Q: The target is a DUF559 domain-containing protein from Propionibacteriales: MLHRSCGVAVEAQHEIFDDHGNFVARADLRVVGTPRLPEFDGAVHRDAKQHRKDLKRERRLASAGWDRRGYTSYDVLHQAVSILRDADEALGRPHDPARIRGWHAIVKKSLFSPAGQNLLRDRIRASL

The starting minibinder is: SEEEERRRSILRQLRRLLRRVLRKGRRRGMNPDAAEYLQSALEDYEGDDSEETLNFMLYLAVEYFPEMDEEDREEWRRILAQV

In silico complex, binder last:
């Protein structure tokens, strides 16, 4: 996972309650010690019903003092630095470009696997 | 070995291409975070001529293909013919 590979502690399946104790949401991830909730969904088109549910949930989270940031799989592949910059901001620390090194190592290793080789071959062909 | 020499040659060409793409991209308004990602990867693996690093540099070239102008894309294709 991108965050942990770059030294950003995250906790999974964080449950969020309002000031009255009512359940608001279960967040997939939380940057430990902050109200930041990075959420990753696929680069797929959502229907209108799901979109309305997402907006309502986001408004409730914001009202309860939580800061949700949504990312697609495209963002992870192409904007990993910006995702980590968002995490540094939430942690109240200066951005450090060297933190991406852990992510580079994971990508490099995964590309050497059989699945990674097939993916690389397919993407190379698409660039022709 | 002959295989290692070939790999070193390909990596030298890839690094040259990617550095040029980065340099041109910074002048032409490339996303600063995308530029940082590429720069960090090139620095982190400078001088690493392993097969794993070759695969990673090929991956980077694919990821940055949209940033390549026609000159760079022609060089990319010439490199691919050697792979």
């Amino acid at each position: 996972m991108l965050h942990r590979s770059c030294g950003v502690a995250v906790e999974a399946q964080h449950e969020i309650f309002d000031d009255h104790g009512n359940f608001v949401a279960r967040a997939d991830l939380r940057v430990v010690g902050t109200p930041r909730l990075p959420e990753f969904d696929g680069a797929v088109h959502r229907d209108a019903k799901q979109h309305r549910k997402d907006l309502k949930r986001e408004r409730r989270l914001a009202s309860a003092g939580w800061d949700r940031r949504g990312y697609t799989s495209y963002d992870v592949l192409h904007q990993a630095v910006s995702i980590l910059r968002d995490a540094d901001e939430a942690l109240g620390r200066p951005h450090d470009p060297a933190r991406i090194r852990g992510w580079h190592a994971i990508v490099k290793k995964s590309l050497f696997s059989p699945a990674g080789q097939n993916l690389l071959r397919d993407r190379i062909r698409a660039s022709l | 070995s002959e295989e290692e020499e070939r790999r070193r040659s390909i990596l030298r060409q890839l690094r040259r291409l990617l550095r040029r793409v980065l340099r041109k991209g910074r002048r032409r308004g490339m996303n600063p975070d995308a530029a940082e990602y590429l720069q960090s990867a090139l620095e982190d693996y400078e001088g690493d001529d392993s097969e794993e690093t070759l695969n990673f540099m090929l991956y980077l070239a694919v990821e940055y293909f949209p940033e390549m102008d026609e000159e760079d894309r022609e060089e990319w294709r010439r490199i691919l013919a050697q792979v």

A: Every structure and binding outcome here is computed, not measured.

Q: What are Phe56→Tyr, Glu63→Gln and Phe65→Ser, in the binder's third helix, likely to do to binding?

A: Likely enhance it, so this becomes the incumbent, the design to beat. Tyr56 keeps phenylalanine's contacts with target His104, Val107 and Lys108, reaches Leu111 and hydrogen-bonds to His104. Gln63 trades a salt bridge to target Arg123 for a hydrogen bond, while Ser65 retreats from target Ser127. The tyrosine hydroxyl plausibly helps, though the changes aren't tested separately.

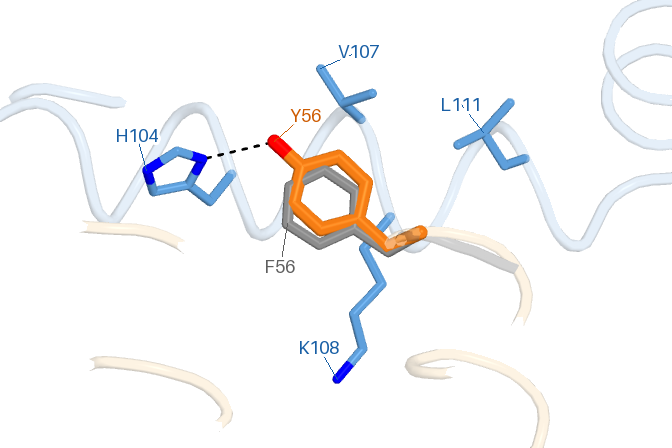
Phe56→Tyr beside target His104, Val107, Lys108 and Leu111, with the old side chain gray, the new one orange and target residues blue. The close-ups each come from a single predicted structure, whose polar contacts are dashed; the discussion ignores those that don't recur across predictions.

Q: How does a variant with Asn55→Tyr, Tyr59→Val and Leu80→Tyr compare with the incumbent in predicted affinity?

A: It falls short. Tyr55 spreads from target Leu120 onto Leu111, Phe112 and Gln117, but Val59 exchanges target Val107 for Leu120, and binder Gln63 loses its hydrogen bond. Tyr80, in the fourth helix, keeps leucine's partners. Losing the ring at 59 may outweigh adding one at 55.

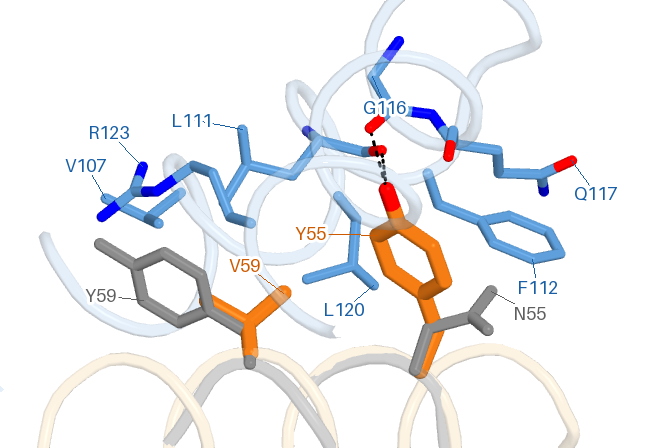
Asn55→Tyr and Tyr59→Val near target Val107, Leu111, Phe112, Gln117 and Leu120.

Q: Classify Asp48→Asn, Tyr56→Trp and Leu80→Met as likely affinity-enhancing, affinity-reducing or neutral.

A: Strongly affinity-reducing, by prediction. No reliable bound arrangement emerges, so the new contacts are unknown. Asparagine removes the charge that pairs the binder's loop with target Lys108, and tryptophan may be too bulky for the space beside target His104.

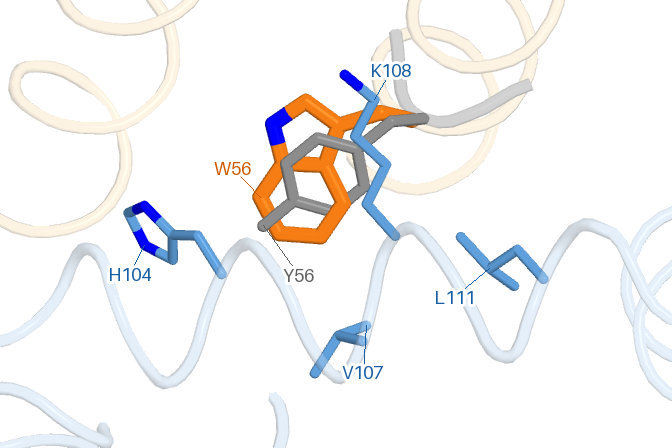
Tyr56→Trp with target His104, Val107, Lys108 and Leu111.

Q: What's the verdict on Glu51→Val, Asn55→Glu and Arg77→Tyr?

A: Unfavourable, with weaker predicted binding. Early in the third helix, Val51 gives up glutamate's contact with target Phe112, and Glu55 leaves target Leu120 to hydrogen-bond with Gln117. Tyr77 settles against target Leu128, but binder Leu58 also loses Leu120. Uncovering these hydrophobic residues probably costs more than an exposed hydrogen bond returns.

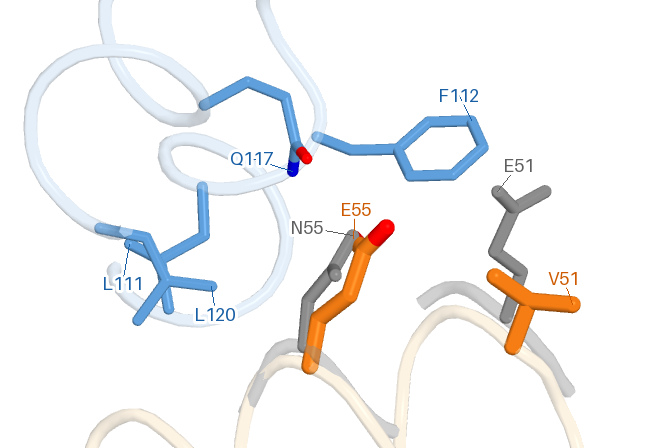
Asn55→Glu and Glu51→Val near target Phe112, Gln117 and Leu120.

Q: What are Tyr37→Asp, Ser40→Ile and Val62→Ala likely to do?

A: Likely enhance binding, and all three carry forward. In the second helix, Ile40 replaces serine's hydrogen bond to target His104 with packing against Pro97, Ile100, Arg101 and His104. Asp37 gives up much of tyrosine's reach but hydrogen-bonds to that histidine. Ala62 still meets target Arg123 and Ile124. The pair at 37 and 40 may divide the work better, one polar and one hydrophobic.

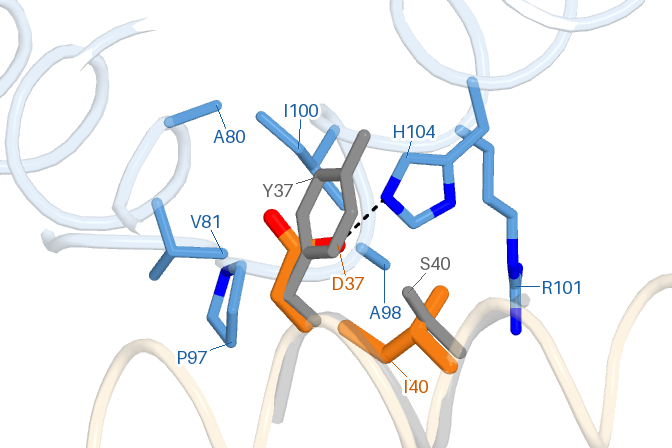
Tyr37→Asp and Ser40→Ile among target Val81, Pro97, Ile100, Arg101 and His104.

Q: How does Ile40→Ala with Leu58→Val and Leu80→Met compare in predicted affinity?

A: It falls short of the incumbent. Ala40 only grazes target Ile100 and His104, leaving Pro97 and Arg101. Val58 picks up target Ile124, and Met80 keeps leucine's contacts with Ile124 and Leu128. A lone methyl at 40 seems too small for the space.

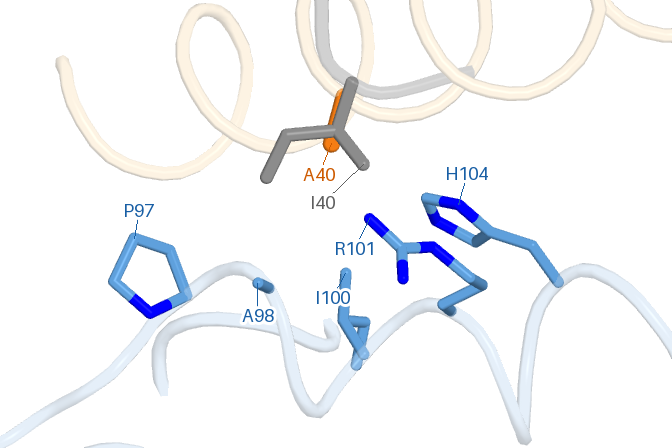
Ile40→Ala facing target Pro97, Ile100, Arg101 and His104.

Q: Classify the expected effect of Ile40→Trp, Asn55→Met and Tyr59→Trp.

A: Affinity-reducing, in the model. Trp40 gains target Ala98 but loses His104, as does binder Tyr56. Met55 adds target Phe112 and Gln117, while Trp59 leaves Val107 for Leu119, Leu120 and Arg123. The larger side chains touch more, but perhaps spoil the fit around the histidine.

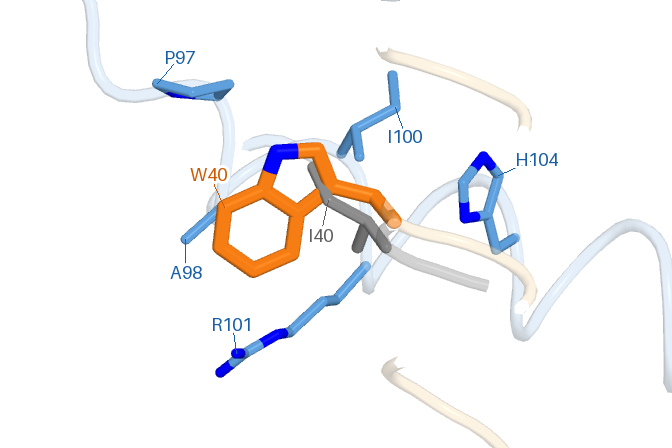
Ile40→Trp with target Pro97, Ala98, Ile100, Arg101 and His104.

Q: What's the verdict on Asp44→Tyr, Glu51→Asp and Ser65→Ala?

A: Neutral: predicted binding is about unchanged, and the incumbent stays. Tyr44, in the second helix, still lies against target Arg101 but cannot form aspartate's salt bridge. The shorter Asp51 hardly reaches target Phe112, and Ala65 meets Ser127 as serine does. That salt bridge seems dispensable, unless effects cancel.

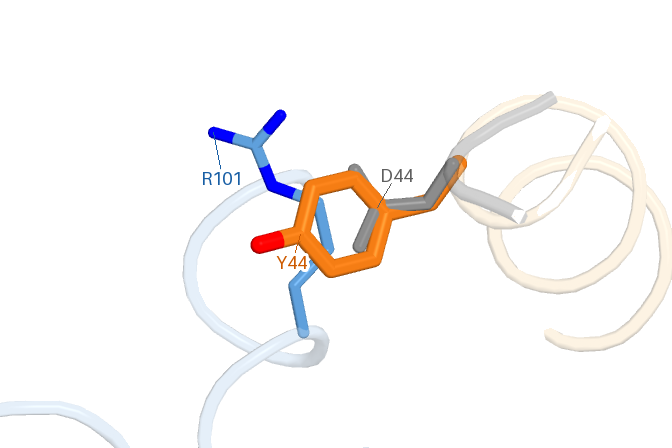
Asp44→Tyr next to target Arg101.

Q: What are Asp37→Gln, Glu52→Tyr and Tyr56→Asp likely to do?

A: Likely diminish binding sharply, with no trustworthy complex to inspect. In the incumbent, Asp37 hydrogen-bonds to target His104, Glu52 rests on Lys108 and Phe112, and Tyr56 covers the surface between. A short, charged aspartate at 56 would suit target Val107 and Leu111 poorly, though any of the changes could contribute.

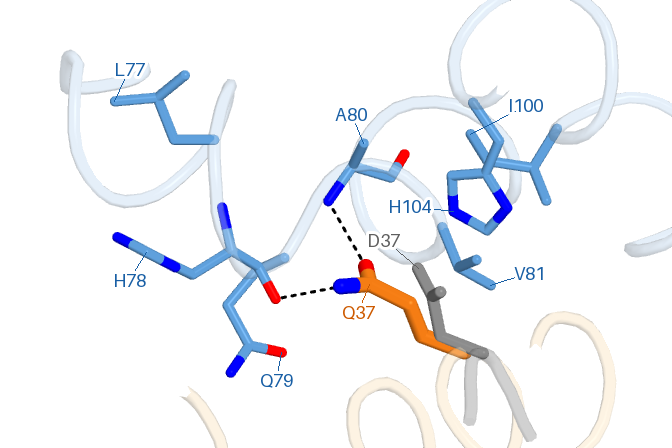
Asp37→Gln near target Ala80, Val81, Ile100 and His104.

Q: How does the variant with Ala34→Leu, Glu36→Trp and Tyr56→Ser compare with the incumbent?

A: It falls far short in predicted affinity, and its placement is uncertain. Ala34 and Glu36, lying by target His78 and Pro97, give way to bulkier residues that might crowd the second helix. Serine keeps a hydroxyl at 56 but lacks the ring that presumably fills the site.

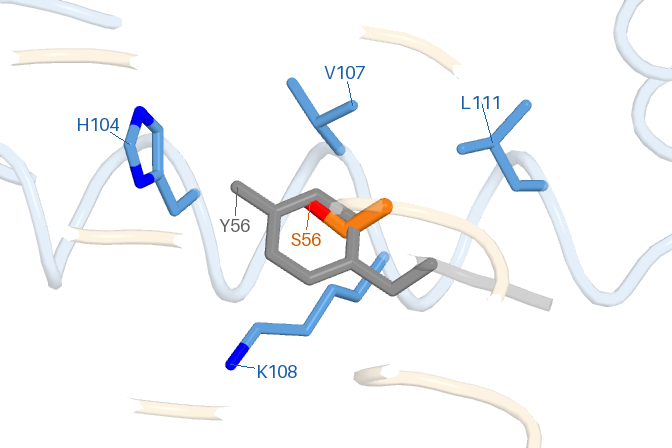
Tyr56→Ser opposite target His104, Val107, Lys108 and Leu111.

Q: Classify Asp37→Ala, Ile40→Val and Tyr64→His by their likely effect on affinity.

A: Predicted to be strongly affinity-reducing. Ala37 keeps only target Val81, Val40 keeps only Arg101, and His64 loses tyrosine's faint touch on His78. Valine is just one carbon smaller than isoleucine, but with 37 trimmed too, neither position holds target His104, which may explain the large drop.

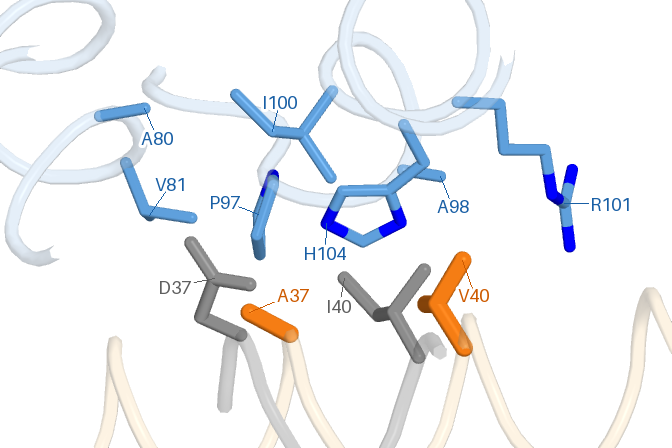
Ile40→Val and Asp37→Ala near target Val81, Ile100, Arg101 and His104.

Q: What's the verdict on Glu52→Asp, Tyr56→Leu and Trp76→Tyr?

A: Unfavourable, with binding expected to weaken. Leu56 retains target Lys108 but loses His104, Val107 and Leu111. Asp52 slips off target Phe112, as does binder Glu51. In the fourth helix, Tyr76 preserves the hydrogen bond to target Ser127 and adds Leu128. Hydrophobicity alone seems insufficient at 56.

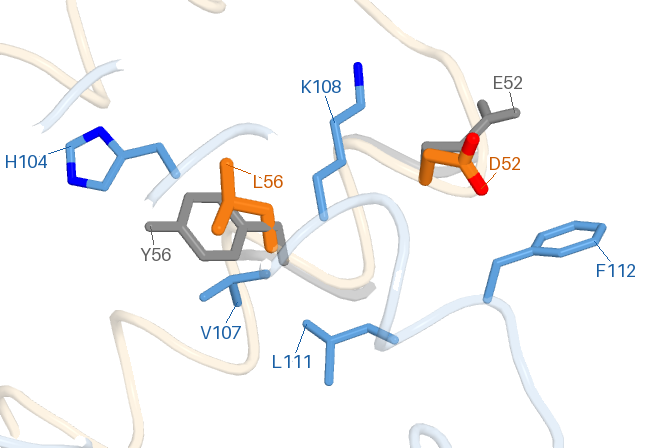
Tyr56→Leu and Glu52→Asp along target His104, Val107, Lys108, Leu111 and Phe112.

Q: What are Asp37→Leu, Tyr56→Phe and Arg77→Asn likely to do?

A: Likely diminish binding. Leu37 adds target Ile100 but cannot hydrogen-bond to His104, and Phe56 no longer reaches Leu111. Asn77, like arginine, only brushes target Leu128. Both 37 and 56 are now nonpolar, which suggests that polar partners beside the histidine matter.

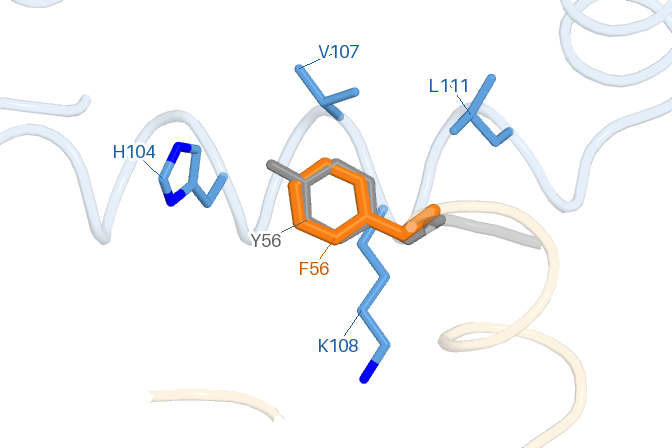
Tyr56→Phe against target His104, Val107, Lys108 and Leu111.

Q: How does Ala41→Tyr with Tyr59→Ile and Trp76→Ser compare in predicted affinity?

A: It falls well short of the incumbent. Tyr41, in the second helix, leans on target His104, while binder Tyr56 loses that contact, possibly displaced. Ile59 swaps target Val107 for Leu120, as valine does. Ser76 drops tryptophan's hydrogen bond to target Ser127, which binder Ser65 and Arg73 also release, so that edge of the interface seems to loosen.

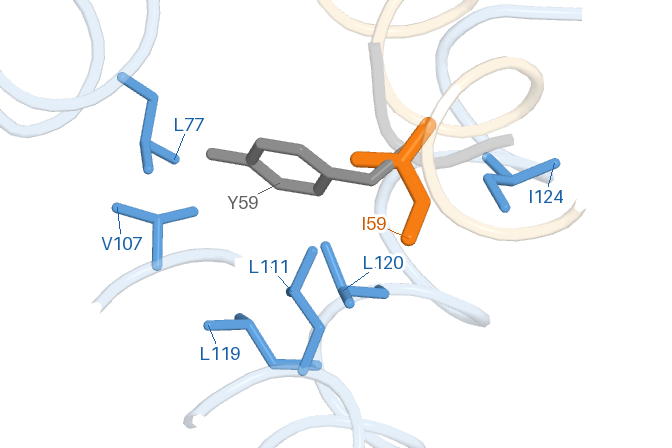
Tyr59→Ile among target Val107, Leu111, Leu119 and Leu120.

Q: Classify the expected effect of Tyr59→Phe, Ser65→Phe and Glu67→Gln.

A: Affinity-enhancing, as modelled, making this the incumbent. Phe59 leaves target Val107, keeps Leu111 and gains Leu77, His78, Leu119, Leu120 and Arg123. Without a hydroxyl, the ring plausibly sits more comfortably in this largely hydrophobic pocket. Phe65 restores the starting residue against target Ser127, and position 67 stays clear of the target. The gain belongs to the set, and comes despite binder Tyr45, Asp48 and Thr53 releasing target Lys108.

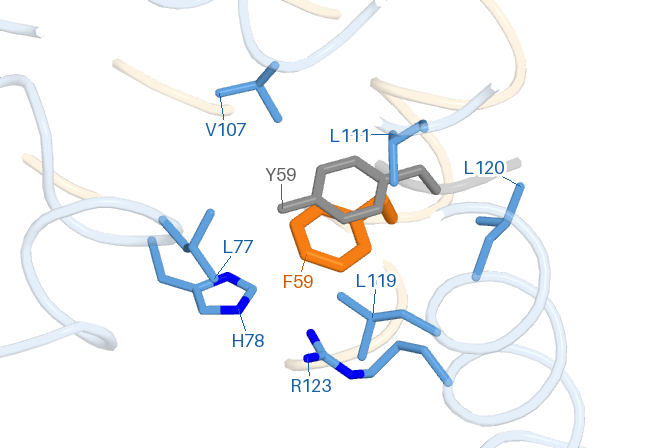
Tyr59→Phe among target Leu77, His78, Leu111, Leu119, Leu120 and Arg123.

Q: What's the verdict on Asp37→Phe, Ile40→Phe and Asp44→Ser?

A: Very unfavourable, with much weaker predicted binding. Phe37 reaches target Ile100 and Trp103 but forfeits aspartate's hydrogen bonds to the backbone of Ala80 and Val81. Phe40, like tryptophan, shifts toward target Ala98 and off His104. Ser44 loses salt bridges to target Arg101 and Lys108, and binder Glu43 loses its own to Arg101. Extra aromatic surface apparently cannot replace that polar network.

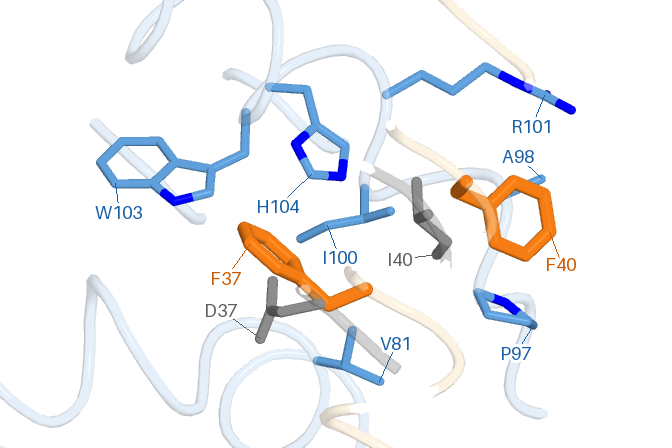
Asp37→Phe and Ile40→Phe near target Val81, Ala98, Ile100, Trp103 and His104.

Q: Which design comes out best overall?

A: The incumbent from step 15, whose interface is confidently modelled and whose predicted binding is far better than the start's. It carries Tyr37→Asp, Ser40→Ile, Phe56→Tyr, Tyr59→Phe, Val62→Ala, Glu63→Gln and Glu67→Gln.

Its sequence is: SEEEERRRSILRQLRRLLRRVLRKGRRRGMNPDAAEDLQIALEDYEGDDSEETLNYMLFLAAQYFPQMDEEDREEWRRILAQV

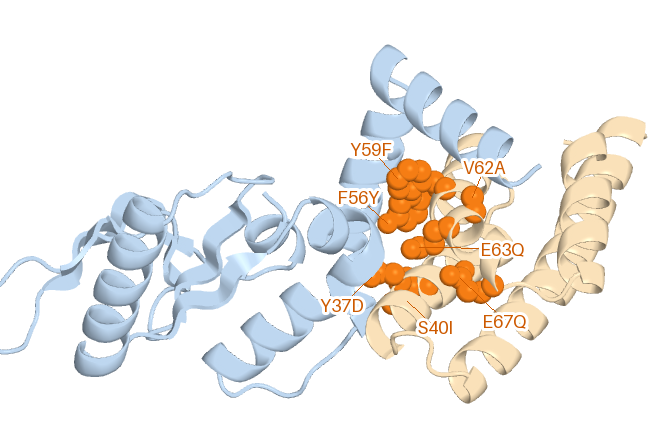
The final complex, with the target pale blue, the binder pale orange and side chains that differ from the start as orange spheres.

Q: What does this target want from a binder?

A: The predictions favor surrounding target His104 with well-fitted side chains from the binder's second and third helices. That means a small hydrogen-bonding aspartate at 37, a medium hydrophobic isoleucine at 40, and tyrosine at 56, offering both ring and hydroxyl. At 59 they favor phenylalanine, nestled among target Leu77, Leu111, Leu119 and Leu120.

Around that core, the best design keeps binder Asp33, Glu43 and Asp44 paired with the target's basic residues, Glu51 and Glu52 against target Phe112, and Trp76 hydrogen-bonded to target Ser127. Positions 44 and 65 appear more forgiving than the core.

The predictions disfavor shrinking 40 or making it aromatic, making 37 nonpolar, replacing Tyr56, and putting valine, isoleucine or tryptophan at 59. Since the changes come in groups, each preference is an inference, but added bulk repeatedly fails to pay when the fit around target His104 suffers.